The target was the SIS domain of a putative glutamine--fructose-6-phosphate aminotransferase [isomerizing] from Saccharomyces cerevisiae.

Target sequence: WLTELRRAKRIIMIASKASFHSCLAARPIFEELMEVPVNVELALDFVDRNCCIFRNDVCIFVSRSGETTDTINALNYCIKKEAVTIGVVNCSGSSISRFTHCGVHTNTGPEKGIATTKSYTSQYIALVMIALWMSEDLVS

Starting minibinder sequence: SRRRRRLLRLYPRQGQRLLQAIRRELYAELRASDDGDDDEEEEEEIEEEIEEGRQELARNYRIFAALL

Nothing was measured in a laboratory: every structure was predicted, and every effect was judged by a model's score for the interface.

The first mutant, R3M, replaced an arginine in the binder's first helix that lay against target Leu33 and formed a salt bridge with Glu35. It scored level with the starting design, which remained the parent sequence. Methionine touched both target residues without pairing charges, suggesting that the salt bridge was dispensable.

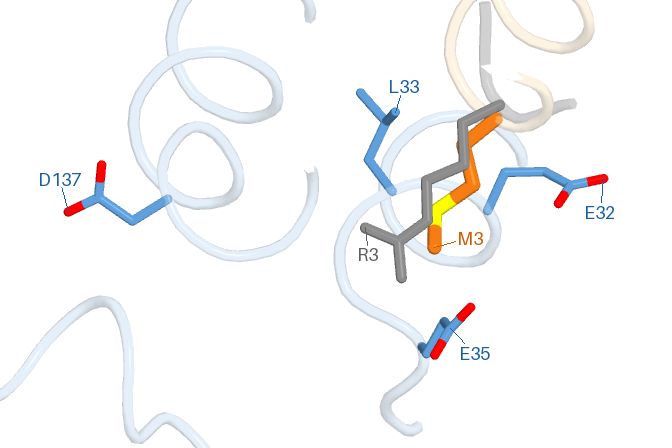
R3M is shown with target Glu32, Leu33, Glu35 and Asp137, with the old side chain gray, the new one orange and the target's residues blue. Dashes in these pictures mark polar contacts in a single prediction; the discussion ignores those that don't recur across predictions.

A21L/I22Y altered two neighbors farther along that helix, where Ala21 touched target His21 and Ile22 rested on target Thr117 and Tyr120. The mutant was comparable to the parent sequence in silico and was set aside. Leu21 still met His21, while Tyr22 kept the isoleucine's partners and hydrogen-bonded to the target backbone at Ala115, Thr116 and Thr117. These bonds may only have repaid the cost of displacing water from polar groups.

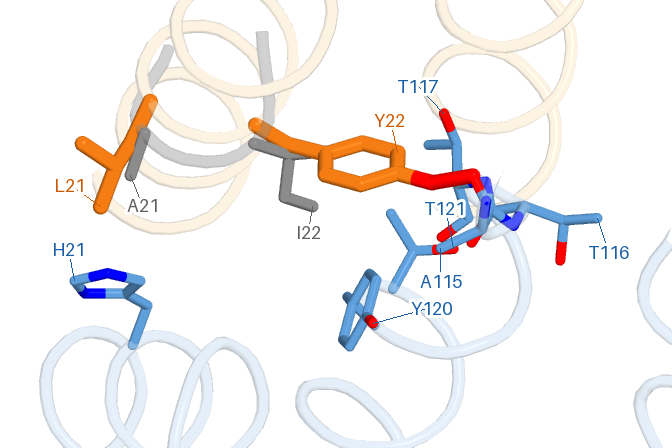
A21L/I22Y is shown with target His21, Ala115, Thr116, Thr117 and Tyr120.

In the binder's second helix, N60Y replaced an asparagine that contacted target Ile125. This mutant was slightly superior by the score and became the parent sequence. Tyrosine reached target Met129 as well as Ile125, so its ring probably covered this nonpolar patch better than the short amide had.

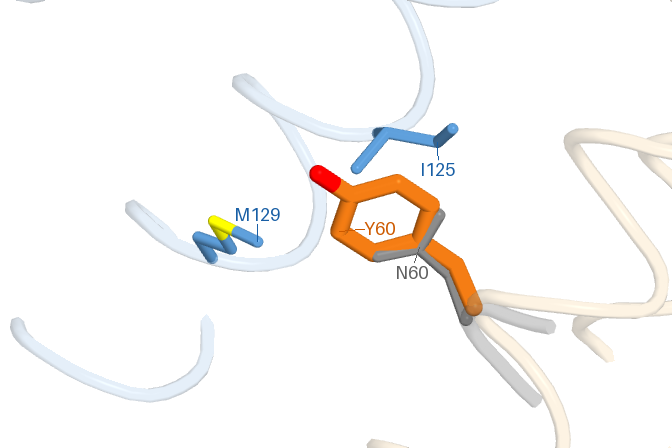
N60Y is shown beside target Ile125 and Met129.

G15A added a methyl group to the first helix where glycine had only grazed target Tyr124. The score hardly moved, and glycine was retained. Alanine made fuller contact with the ring, which implied that there was room for a small side chain but little reward for one.

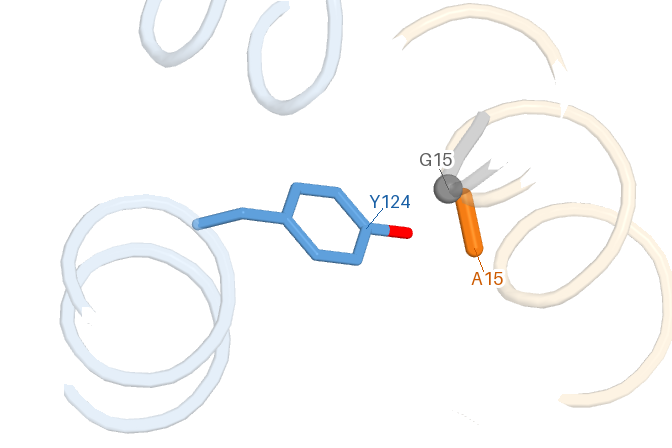
G15A is shown beside target Tyr124.

I22L/E56H/F64L involved both binder helices. Ile22 had touched target Thr117 and Tyr120. Glu56 had lain against target Lys118 and Ile125 while hydrogen-bonding to Thr121 and Ser122, and Phe64 had covered target Val128, Met129 and Leu132. The mutant outperformed the parent sequence in silico, and all three changes were carried forward.

Leu22 kept the contact with Tyr120, and Leu64 only brushed Leu132. His56 settled among target Lys118, Thr121, Ser122 and Ile125, retaining a hydrogen bond to Thr121. An imidazole ring might suit such a partly polar surface, but the gain could not be assigned to any one change.

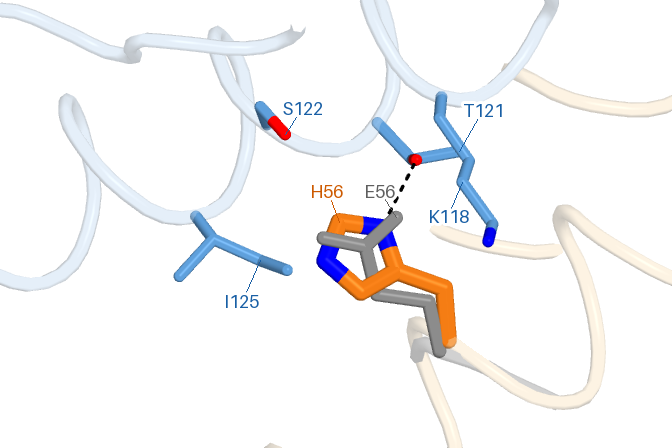
E56H is shown among target Lys118, Thr121, Ser122 and Ile125.

G15I/L19T changed two first-helix residues in glancing contact with the target, Gly15 with Tyr124 and Leu19 with Thr121. The mutant was far inferior by the score and was discarded. The model could not place it on the target with confidence, leaving no contacts to interpret. Isoleucine may have been too bulky for a gap that accepted glycine and alanine, or threonine may have weakened the helix by replacing a leucine.

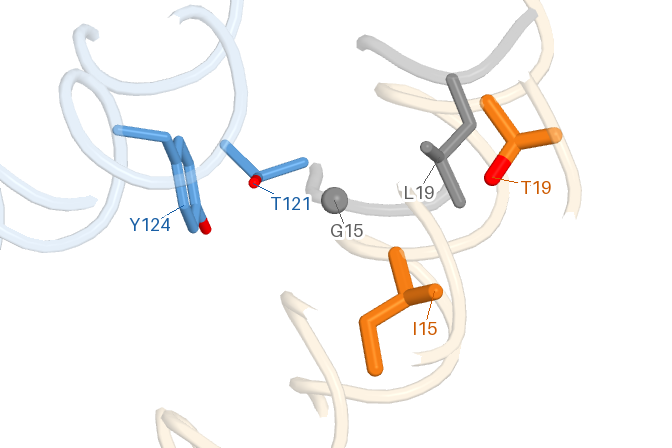
G15I/L19T is shown with target Thr121 and Tyr124.

L22I restored the binder's original isoleucine in place of a leucine that touched target Tyr120. The two versions performed alike in silico, and leucine stayed. Isoleucine regained target Thr117 while keeping Tyr120. Either aliphatic shape appeared adequate, making position 22 an unlikely source of the triple mutant's advantage.

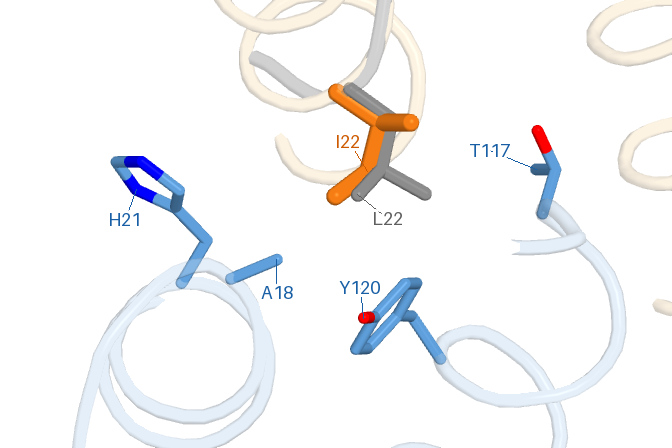
L22I is shown with target Ala18, His21, Thr117 and Tyr120.

Q14R replaced a first-helix glutamine that hydrogen-bonded to the backbone of target Ala25 and lay across Ala25, Pro28 and Tyr124. By the score it was on a par with the parent sequence, and it was not adopted. Arginine preserved those interactions, adding a hydrogen bond to the backbone of target Leu24 and a contact with Ile29. A long side chain ending in a hydrogen-bond donor seemed sufficient, whether charged or neutral.

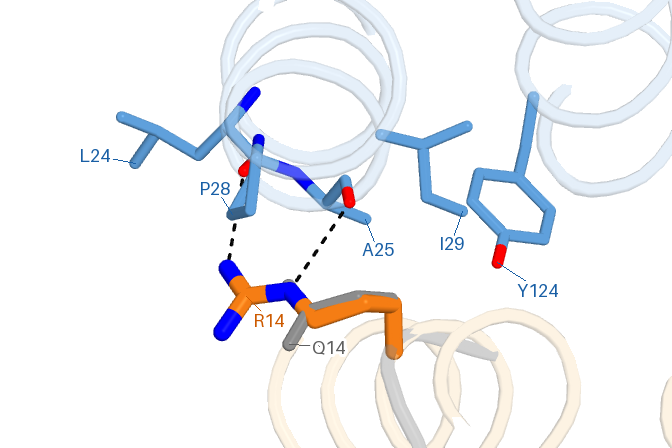
Q14R is shown with target Leu24, Ala25, Pro28, Ile29 and Tyr124.

E49N/Y60G altered the second helix, where Glu49 made backbone-mediated hydrogen bonds with target Thr117 and Tyr60 by now touched only target Ile125. The mutant slightly outperformed the parent sequence in silico and took its place.

Asn49 nestled against target Thr116 and Thr117, hydrogen-bonding to both the backbone and the side chain of the latter. Gly60 scarcely reached Ile125, but binder Ile63 now met target Met129, and binder Leu64 engaged target Leu132. The neutral amide may have suited the threonines, while these neighboring aliphatic residues perhaps made up for the missing ring. Neither change was tested alone.

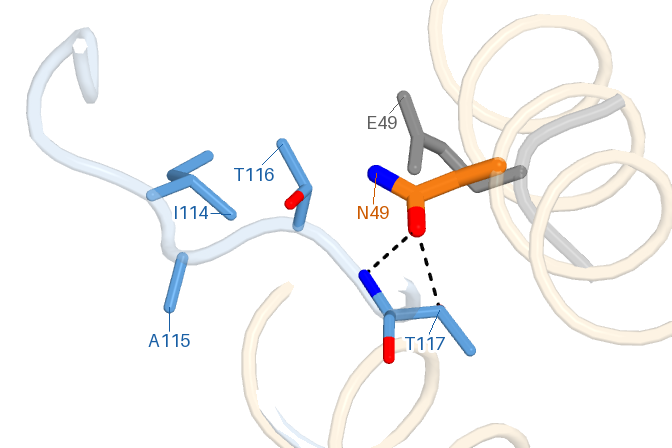
E49N is shown beside target Ile114, Ala115, Thr116 and Thr117.

R6N/A21K/G53T replaced the binder's Arg6, which formed a salt bridge with target Glu32; Ala21, which touched target His21; and second-helix Gly53, which skimmed target Thr117 and Thr121. This combination underperformed in silico and was dropped.

Asn6 offered Glu32 a neutral hydrogen bond, Lys21 stayed against His21, and Thr53 pressed on both threonines and bonded to Thr117. Elsewhere, binder Glu25 no longer lay against target His21, and binder Asn49 lost target Thr116. Added bulk at position 53 might have disturbed a close approach, although the lost charge pair or the new lysine could equally have been responsible.

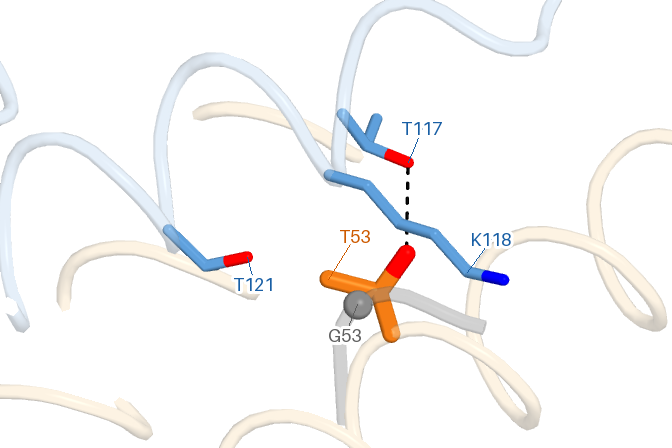
G53T is shown with target Thr117, Lys118 and Thr121.

L22I/N49Q changed two binder residues that converged on target Thr117. Leu22 now touched it along with Tyr120, and Asn49 hydrogen-bonded to it while also contacting Thr116. The score was essentially unchanged, so the parent sequence stood. Ile22 kept the same partners, and Gln49 preserved the hydrogen bonds without the snug fit against the threonines. The amide group therefore seemed to matter more than the length of its linker.

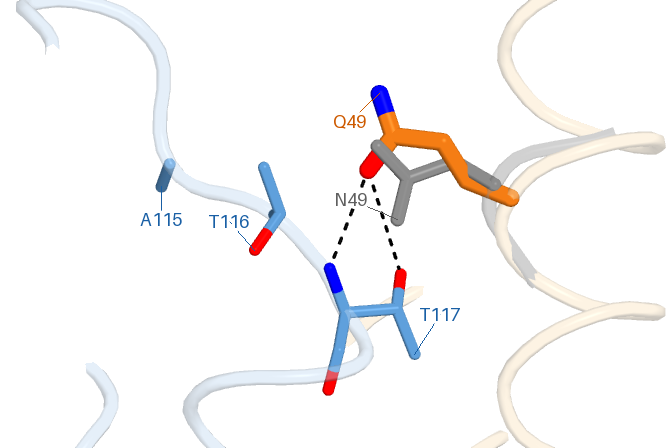
N49Q is shown beside target Ala115, Thr116 and Thr117.

L10I moved the branch point of a first-helix side chain that rested on target Pro28 and Ile29. The mutant roughly matched the parent sequence in silico and was not kept. Ile10 touched only Ile29, and binder Gln14 lost its hydrogen bond to target Ala25. Binder Leu7 gained a contact with Ile29, which may have compensated.

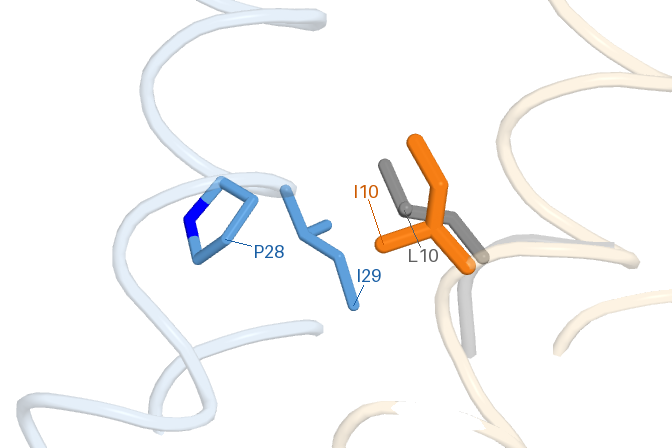
L10I is shown beside target Pro28 and Ile29.

R3K/L18F/H56L spanned much of the interface. The binder's Arg3 had paired with target Glu35, Leu18 had sat among target His21, Ser22, Thr121 and Tyr124, and His56 had contacted target Lys118, Thr121, Ser122 and Ile125, with a hydrogen bond to Thr121. The result was inferior by the score, and none of the changes was retained.

Lys3 formed salt bridges with target Glu35 and Asp137. Phe18 exchanged target Tyr124 for Tyr120, and Leu56 touched only Thr121 and Ile125, without a hydrogen bond. Since position 3 had tolerated even methionine, the likelier causes were an oversized ring at position 18 or the loss of polarity at position 56.

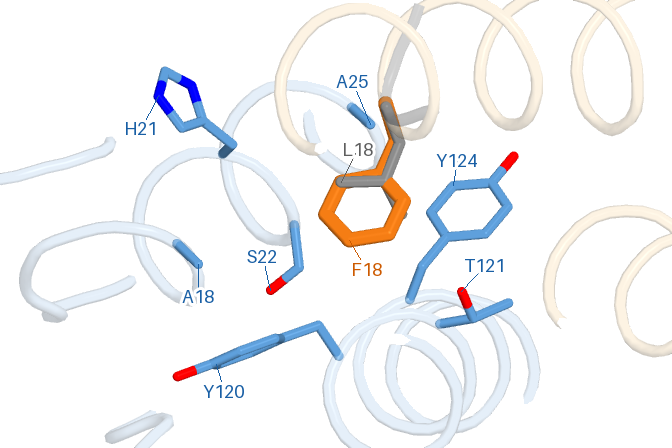
L18F is shown among target His21, Ser22, Tyr120, Thr121 and Tyr124.

H56E returned glutamate to the site where the binder's histidine bonded to target Thr121 and touched Lys118, Ser122 and Ile125. It neither outperformed nor underperformed appreciably in silico, and histidine remained. Glu56 lay against Lys118 and Ile125 and hydrogen-bonded to Ser122, so either polar residue could apparently find a hydroxyl partner. With both reversions neutral, F64L was a plausible source of the gain from I22L/E56H/F64L, but it was never isolated, and its reduced contacts offered no explanation.

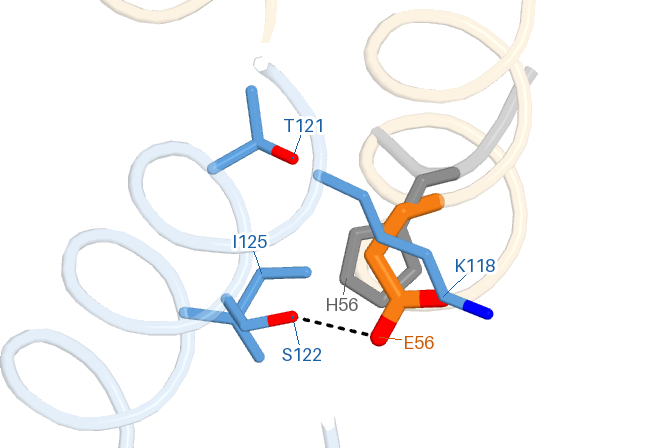
H56E is shown among target Lys118, Thr121, Ser122 and Ile125.

The best design overall carried I22L/E49N/E56H/N60G/F64L. It was far superior to the starting minibinder by the score, and its interface was predicted with confidence.

Final sequence: SRRRRRLLRLYPRQGQRLLQALRRELYAELRASDDGDDDEEEEEEIEENIEEGRQHLARGYRILAALL

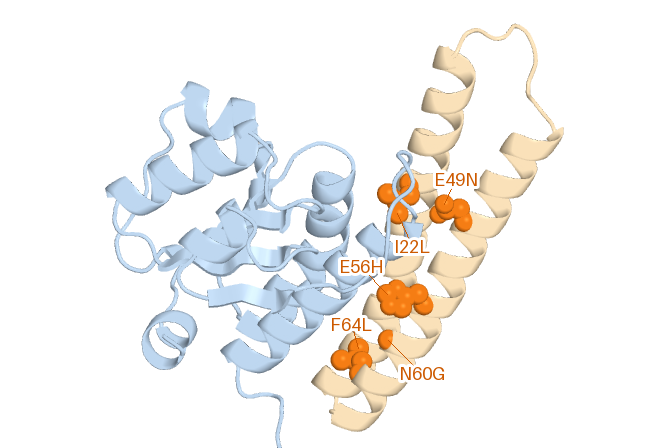
The whole final complex is shown with the target pale blue, the binder pale orange and the side chains that differ from the start as orange spheres.

The predictions favored a binder that laid two helices across a largely nonpolar target surface. On the first, Leu7, Leu10 and Tyr11 covered the region of target Pro28, Ile29, Leu33 and Tyr124, while Leu18 sat between target His21 and Tyr124. Leucine or isoleucine served at binder position 22, against target Tyr120, and glutamine or arginine at position 14, against the backbone of target Ala25. On the second helix, the favored designs had an amide at position 49 for target Thr117 and a hydrogen-bonding residue at position 56 for target Thr121 or Ser122. Aliphatic side chains at binder positions 57, 63, 64 and 67 covered the stretch containing target Ile125, Met129 and Leu132.

The predictions also favored keeping binder positions 15 and 53 small and retaining Arg6 opposite target Glu32. Changes to avoid were those in the underperforming combinations, notably G15I, G53T, R6N, L18F and H56L, although none was shown to be harmful alone. Extra hydrogen bonds from a tyrosine at binder position 22 or an arginine at position 14 brought no clear gain in predicted binding.